Interviewer: A glutamate at the end of a helix stands out on this SnoaL-like domain-containing protein, with the CDR2 loop of a nanobody gathered around it.

The target sequence is: MSLYAKIKAAEDSRDVDAYLACLHDDFVFVRHQSGTEVTKAEWAPTVTAMMESSALEISKQRCLYENDDIMIEHQFMKFADGTSEAVLVVNHIKDGKIIRVETGATPIK

The starting nanobody, numbered sequentially along its chain, is: QVQLVESGGGLVQPGRSLRLSCAASGYSVSEGGDAWYRQAPGKQRELVASISEKGTILYADSVKGRFTISRDNGKNTVYLQMNSLKPEDTAVYYCNVILIDYWGQGTQVTVSS

Structure prediction before any mutation:
């Protein structure tokens, strides 16, 4: 099963533990605006919030590319405050797990 | 627009308790995840506790068993009950709406004899 397939299965079942198991112990999320990195432990509340949210809508999710080193996905997200974004997600892979995430988001007005 | 107003901070002696409140407007606390962070002088802001839409709660190891996060949907408010306060808990405490990354202005908590 591909890493994308494991991630999508966890998201579809809203399984926080399964999603976090796909993340490398040294995982970081890159915050471009501040130039800082968020550790796995600090990212877990965001994962929980996304998986459990009734207001967050994700649509047209697809895997654009995947190999042993990288997985790229694109999706649309609608948030609880009514704002929407088109989001490109770059997942760097190490040892079959996501070790680094970078995103690009285009606001949709 | 989302607004978050923290209150309940102050100066207290070690071993005492404080209850922080985060009153929200323009956003329903029942529909998303909320968190408390703190930042001591010269330190990075760190997660203290979070509560998700479905009520899943996470605590930093340093506060487990002493702090309790809770939510009152009727008052649209998130709370942080801080018991057995230590000098190391001295910081500005911020509330945060996780998915849209909104922050309050912060409330100072000082634990000193």
């Amino acid at each position: 099963m591909s890493l994308y397939a494991k991630i999508k299965a966890a998201e579809d079942s809203r399984d926080v533990d399964a999603y976090l198991a796909c993340l490398h112990d040294d995982f970081v999320f890159v915050r471009h605006q501040s130039g800082t990195e968020v550790t796995k432990a600090e990212w877990a509340p965001t994962v929980t919030a996304m998986m459990e949210s009734s207001a967050l809508e994700i649509s047209k999710q697809r895997c654009l590319y995947e190999n042993d080193d990288i997985m790229i996905e694109h999706q649309f997200m609608k948030f609880a405050d009514g704002t929407s974004e088109a989001v490109l997600v770059v997942n760097h892979i190490k040892d079959g797990k996501i070790i680094r995430v970078e995103t690009g988001a285009t606001p949709i007005k | 627009q989302v607004q978050l107003v923290e209150s309940g901070g102050g100066l207290v002696q070690p071993g005492r308790s404080l209850r922080l409140s985060c009153a929200a407007s323009g956003y329903s606390v029942s529909e998303g995840g909320d968190a408390w962070y703190r930042q001591a002088p010269g330190k990075q802001r760190e997660l203290v506790a979070s509560i998700s839409e479905k009520g899943t709660i996470l605590y930093a190891d340093s506060v487990k068993g002493r702090f309790t996060i809770s939510r009152d949907n009727g008052k649209n408010t998130v709370y942080l009950q801080m018991n057995s306060l230590k000098p190391e808990d001295t910081a500005v405490y911020y509330c945060n709406v996780i998915l849209i990354d909104y922050w309050g202005q912060g409330t100072q908590v000082t634990v000193s004899s």

How do they meet?

Designer: That glutamate, the target's E52, hydrogen-bonds with the binder's S52, K54 and T56. The binder's E53 holds the neighbouring target loop at S54, while CDR3 lies against the helical residues P45, T46, A49 and M50 and reaches D81. All structures and binding effects here are computed, and none of these binders has been made or tested. Each round adds mutations to the best design so far, the template.

Interviewer: Take S50V/E53Y in the binder's CDR2. Gain, loss or neutral?

Designer: A predicted loss. S50 rests against the target's P45, and E53 hydrogen-bonds to both side chain and backbone of the target's S54. The variant has no reliable placement, so I can't describe new contacts or separate the mutations.

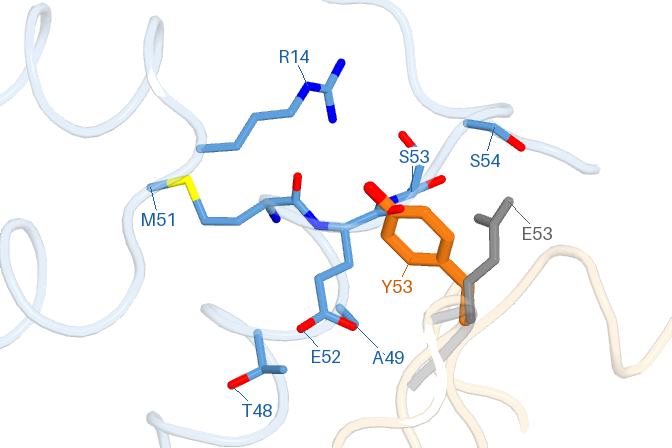
E53Y laid onto the earlier design's pose near target E52, S53 and S54, with the old side chain gray, the new one orange and target residues blue. The close-ups each come from a single predicted structure, whose polar contacts are dashed; the text counts only contacts that most of the models share.

Interviewer: True or false: I100R, in CDR3, binds less tightly than the template.

Designer: False; it is predicted to bind more tightly. Isoleucine only leans on the target's D81. Arginine forms salt bridges with D81 and E85, hydrogen-bonds to T83 and lies against F79, so a long, positive side chain appears to suit this acidic patch. The binder's D101 also gains a salt bridge to the target's R31, though contacts from L47 to P45 and L58 to A44 lapse. I100R enters the template.

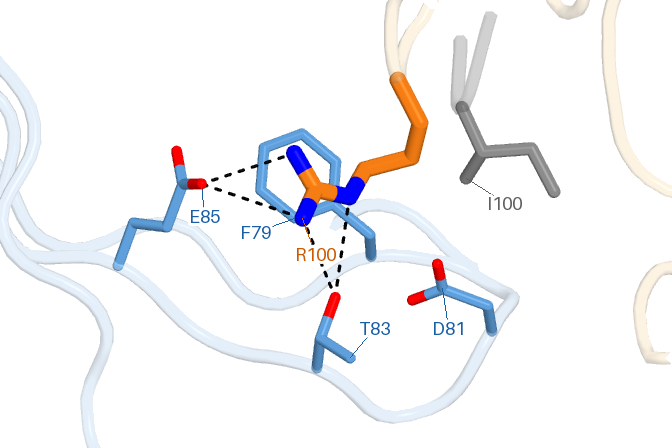
I100R beside target F79, D81, T83 and E85.

Interviewer: Does binding rise after L58M/L99I/R100K/Y102L?

Designer: No, the prediction stays about flat. K100 keeps F79 and T83 but lacks arginine's salt bridges, and L102 loses tyrosine's hydrogen bond to D81. Meanwhile M58 spreads from P45 to A44 and T48, and I99 adds F79. Extra nonpolar contact may offset the polar losses. The template stays.

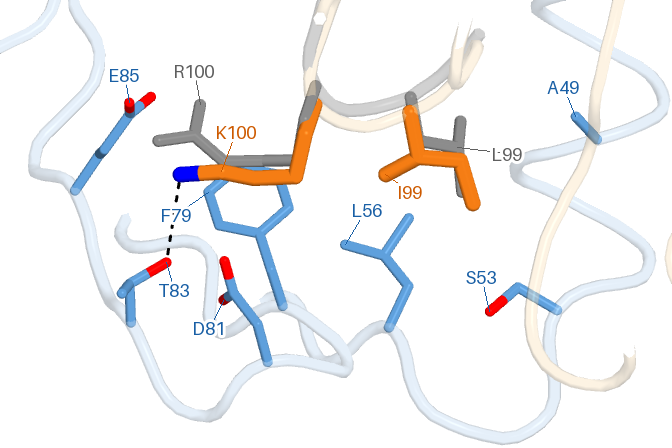
L99I and R100K among target A49, L56, F79, D81 and E85.

Interviewer: Is complex formation favoured or disfavoured by E53H/L58I/I98L/D101N?

Designer: Disfavoured, in the model. H53 trades the hydrogen bonds to the target's S54 for one to the backbone of E52. L98 lets go of T46, N101 touches R31 without a salt bridge, and I58 still meets P45. Any of those losses could contribute.

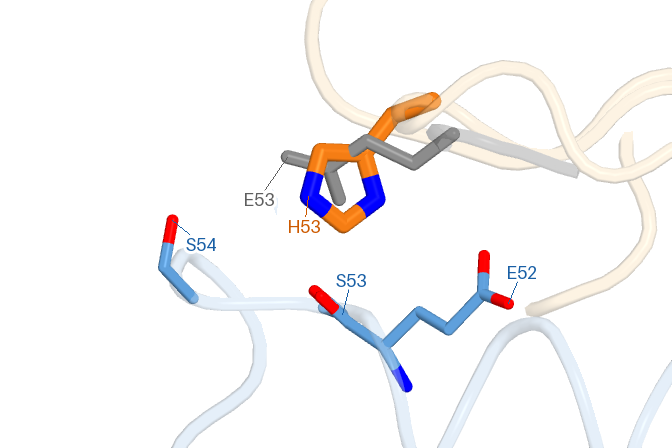
E53H next to target E52, S53 and S54.

Interviewer: What is your estimate for K54Q/G55T/L99Y/Y102G?

Designer: It likely impairs binding, by a large margin. In the template, K54 and G55 sit by the target's E52, L99 covers A49, M50 and L56, and Y102 bonds to D81. The variant finds no dependable pose. Tyrosine may crowd position 99, or threonine may strain the loop at the glycine, but neither is isolated.

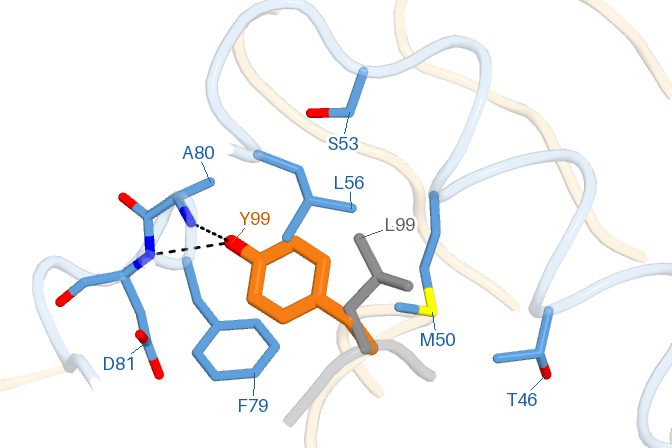
L99Y near target M50, L56 and F79.

Interviewer: How would you label E31V/L58I?

Designer: A predicted gain. In CDR1, E31 only grazes the target's S53 and A80, whereas valine settles against A80. I58 keeps leucine's contact with P45, and the binder's L47 returns to that proline. Removing a negative charge near the target's D81 may help, though the credit belongs to the pair. Both are carried forward.

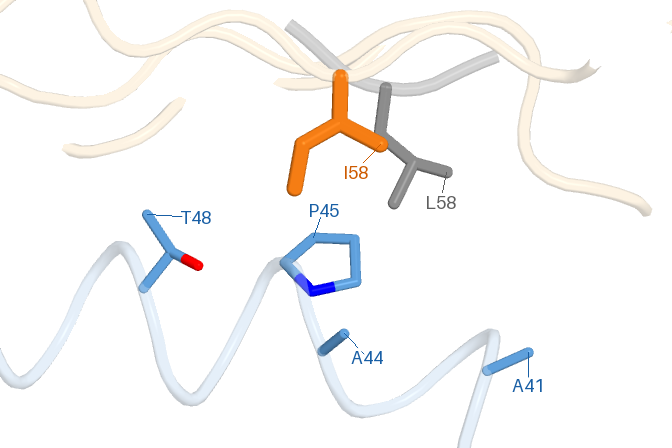
L58I beside target A44, P45 and T48.

Interviewer: True or false: D101N alone weakens binding.

Designer: False; predicted binding is roughly equal. The salt bridge to the target's R31 dwindles to a faint touch, while the binder's Y102 gains contact with D81. That bridge seems dispensable, and the template is unchanged.

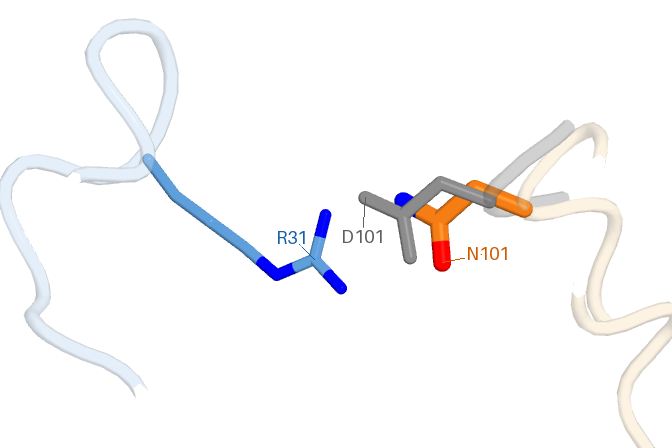
D101N with target R31.

Interviewer: Does binding rise with E53H by itself?

Designer: No, it is predicted to fall steeply, and the model cannot place the binder with confidence. This isolates position 53. Glutamate's carboxylate can accept hydrogen bonds from both the hydroxyl and the backbone of the target's S54, an arrangement histidine apparently cannot reproduce.

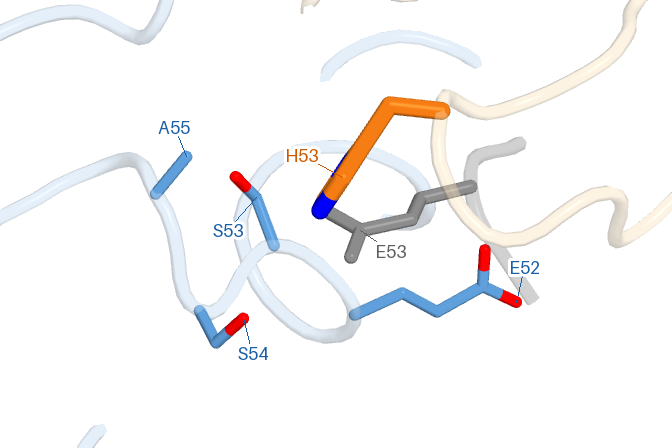
E53H by target E52, S53, S54 and A55.

Interviewer: Does T56M/I58V favour the complex?

Designer: The prediction disfavours it. M56 still touches the target's T48 but has no hydroxyl to bond with E52, and the shorter V58 no longer holds P45. Either loss could account for the decline.

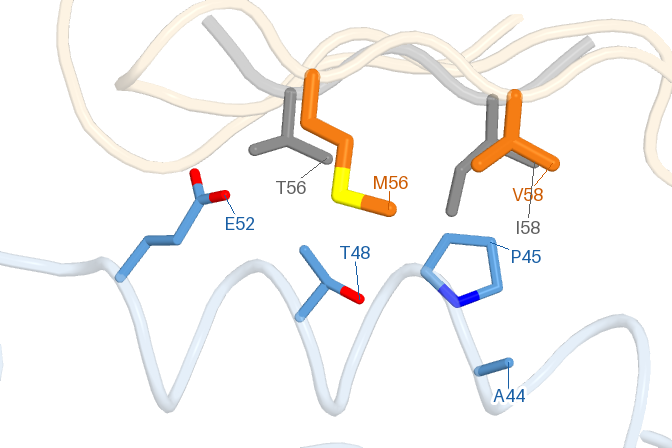
T56M and I58V along target A44, P45, T48 and E52.

Interviewer: Would E53N/R100I improve, impair or maintain binding?

Designer: It likely impairs it severely, and no trustworthy pose emerges. The binder gives up both the glutamate that holds S54 and the arginine that pairs with D81 and E85. Asparagine can hydrogen-bond, but it is shorter and uncharged; its own share of the loss is unclear.

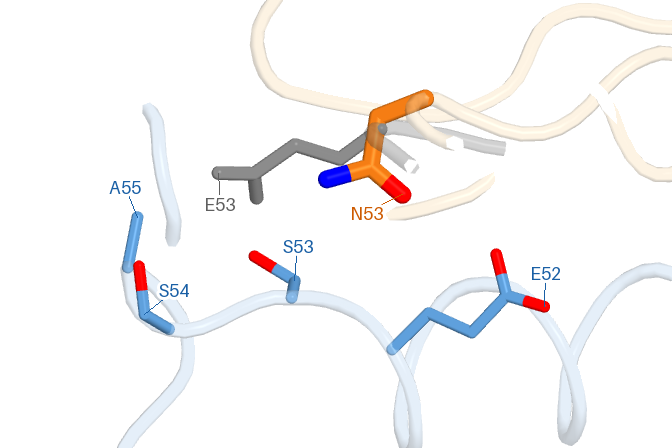
E53N near target E52, S53 and S54.

Interviewer: Gain, loss or neutral for E53K/I98M?

Designer: A large predicted loss, again without a settled pose. Lysine puts a hydrogen-bond donor where glutamate accepts bonds from S54. Methionine replaces the isoleucine lying across P45, T46 and A49, but the change at 53 could be enough on its own.

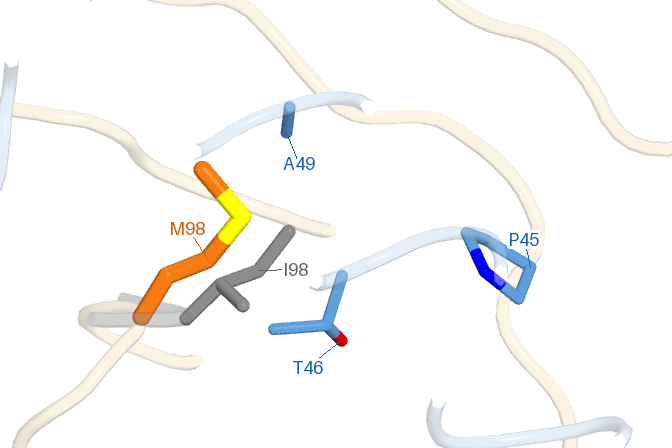
I98M over target P45, T46 and A49.

Interviewer: True or false: V31I/L99R binds less tightly than the template.

Designer: False; the two are modelled as about equal. I31 exchanges contact with A80 for a backbone hydrogen bond to the target's S53. R99 leaves A49, keeps M50 and reaches F79, perhaps because arginine's long stem can stand in for an aliphatic side chain. Neither is kept.

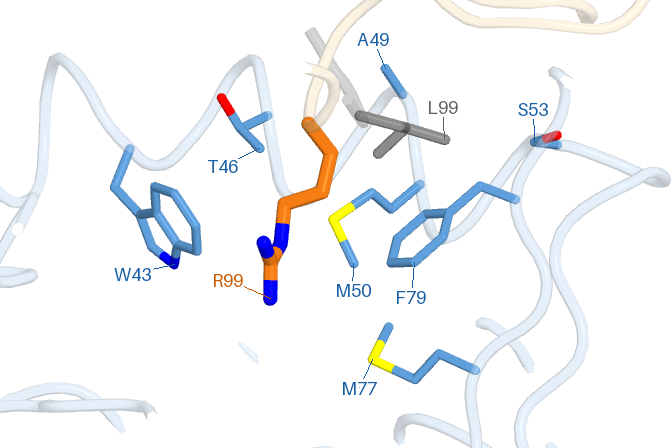
L99R among target A49, M50, M77 and F79.

Interviewer: Does V31D/K54L/L99I/R100T raise binding?

Designer: No, computed binding falls. T100 merely touches D81, with no salt bridges and no bond to T83, and D31 loses valine's contact with A80. L54 stays against E52, and I99 adds F79. Losing the arginine is a plausible cause, though not an isolated one.

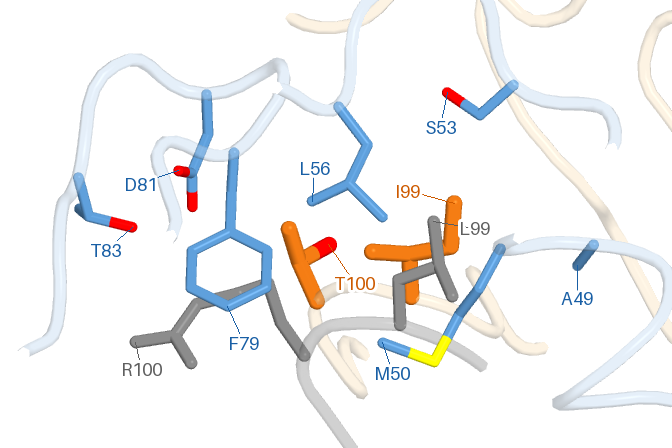
L99I and R100T near target A49, M50, F79, D81 and T83.

Interviewer: Is complex formation favoured by G32D/S52A/I98L/D101N?

Designer: Favoured, the model says. The binder's A52 gives up serine's hydrogen bond to the target's E52 but nestles against that residue and T48, and K54 regains its backbone bond to E52. V31 picks up A55. D32 only brushes the target, L98 drops T46, and N101 touches R31 with no salt bridge. CDR2 may be seated better, but the contacts don't fully explain the gain. All four join the template.

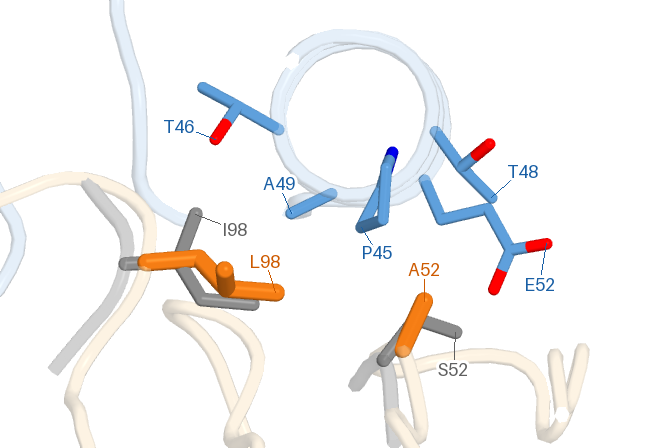
I98L and S52A against target P45, T48, A49 and E52.

Interviewer: Your estimate for A52N/E53T/L98V/L99Y?

Designer: It likely impairs binding heavily, and the binder's position becomes uncertain. The mutations remove the carboxylate at S54, enlarge the alanine beside T48 and E52, and reshape both leucines over A49. Losing E53 fits the earlier declines, although the others may contribute.

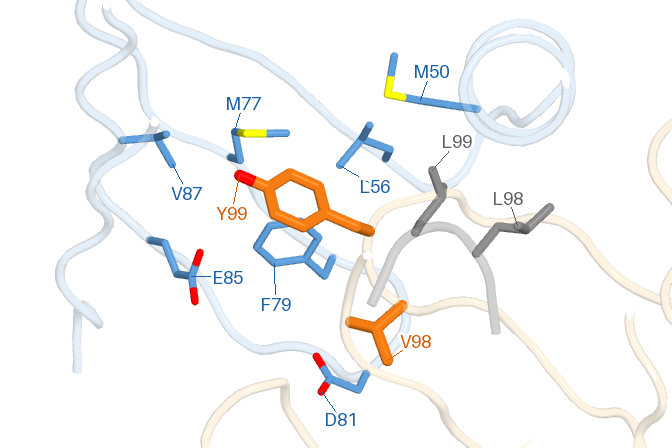
L99Y and L98V with target M50, L56, M77 and F79.

Interviewer: What label does L99I get on its own?

Designer: Gain, as predicted binding goes. Both side chains touch the target's A49 and M50, but isoleucine meets F79 where leucine meets L56. Branching closer to the backbone seems to fit this hydrophobic patch better, a benefit that accompanying mutations may have masked earlier. It is carried forward.

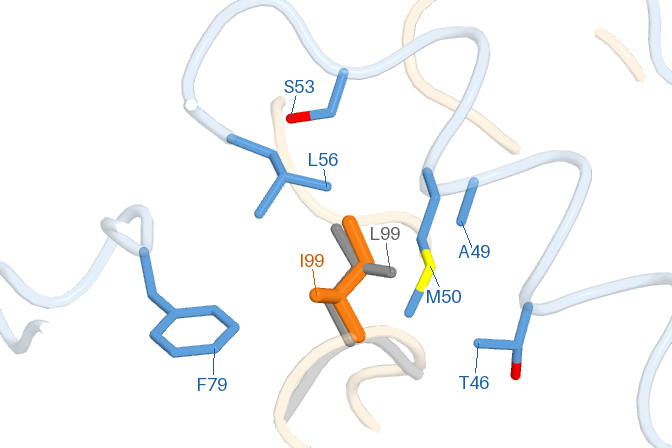
L99I among target A49, M50, L56 and F79.

Interviewer: True or false: A52V/T56I/I58E/I99L binds less tightly.

Designer: True, and the predicted drop is large. I56 cannot hydrogen-bond to the target's E52, the charged E58 leaves P45, and L99 loses F79. V52 adds A49 and the framework's Y37 reaches the target's E42, but these apparently don't compensate.

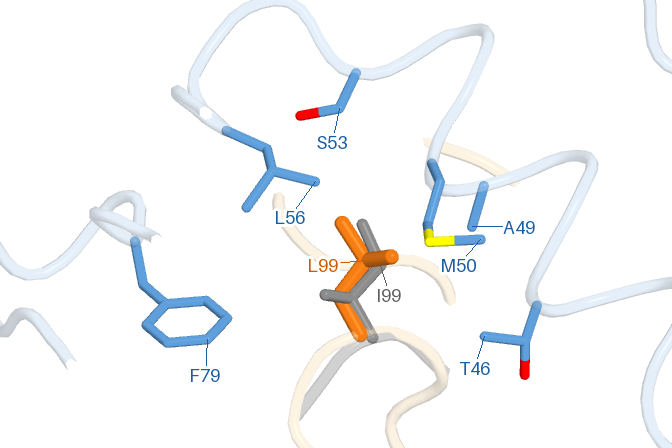
I99L beside target A49, M50, L56 and F79.

Interviewer: Does binding rise after Y27H/D32G in CDR1?

Designer: No, it is expected to stay about level. H27 loses tyrosine's contacts with A80 and D81, G32 loses aspartate's faint ones, and V31 releases S53 and A55. These CDR1 contacts appear to add little, and the template stands.

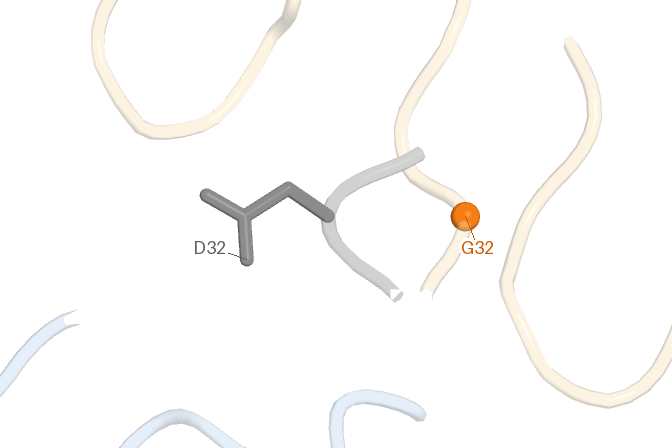
D32G, with the old binder laid onto the new pose and no target residue close enough to be drawn.

Interviewer: Which design comes out best overall?

Designer: The one carrying E31V/G32D/S52A/L58I/I98L/L99I/R100 and N101, those last two coming from I100R/D101N. It is predicted to bind far better than the start, with a confidently modelled interface.

Its sequence is: QVQLVESGGGLVQPGRSLRLSCAASGYSVSVDGDAWYRQAPGKQRELVASIAEKGTIIYADSVKGRFTISRDNGKNTVYLQMNSLKPEDTAVYYCNVLIRNYWGQGTQVTVSS

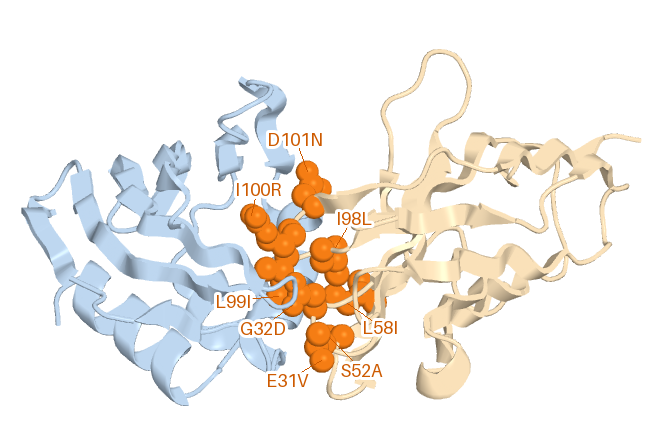
The whole final complex, with the target pale blue, the binder pale orange and side chains that differ from the start as orange spheres.

Interviewer: So what does this target want from a binder?

Designer: The predictions favour a polar anchor on each side of a hydrophobic middle. One is the binder's E53, holding the target's S54; every variant replacing it fares worse. The other is R100, facing D81, T83 and E85, where lysine is tolerated in one combination. Between them, the predictions favour isoleucine at 99 against A49, M50 and F79, and leucine or isoleucine at 98 and 58 around P45. Near the target's E52, they favour a small residue at 52 and threonine's hydroxyl at 56. The salt bridge to the target's R31 and the CDR1 contacts seem optional.

Avoid replacing E53 or putting a short, uncharged residue at 100. Tyrosine at 99, a hydrophobic residue at 56, and valine or glutamate at 58 also look unfavourable, though that evidence comes only from combined mutations.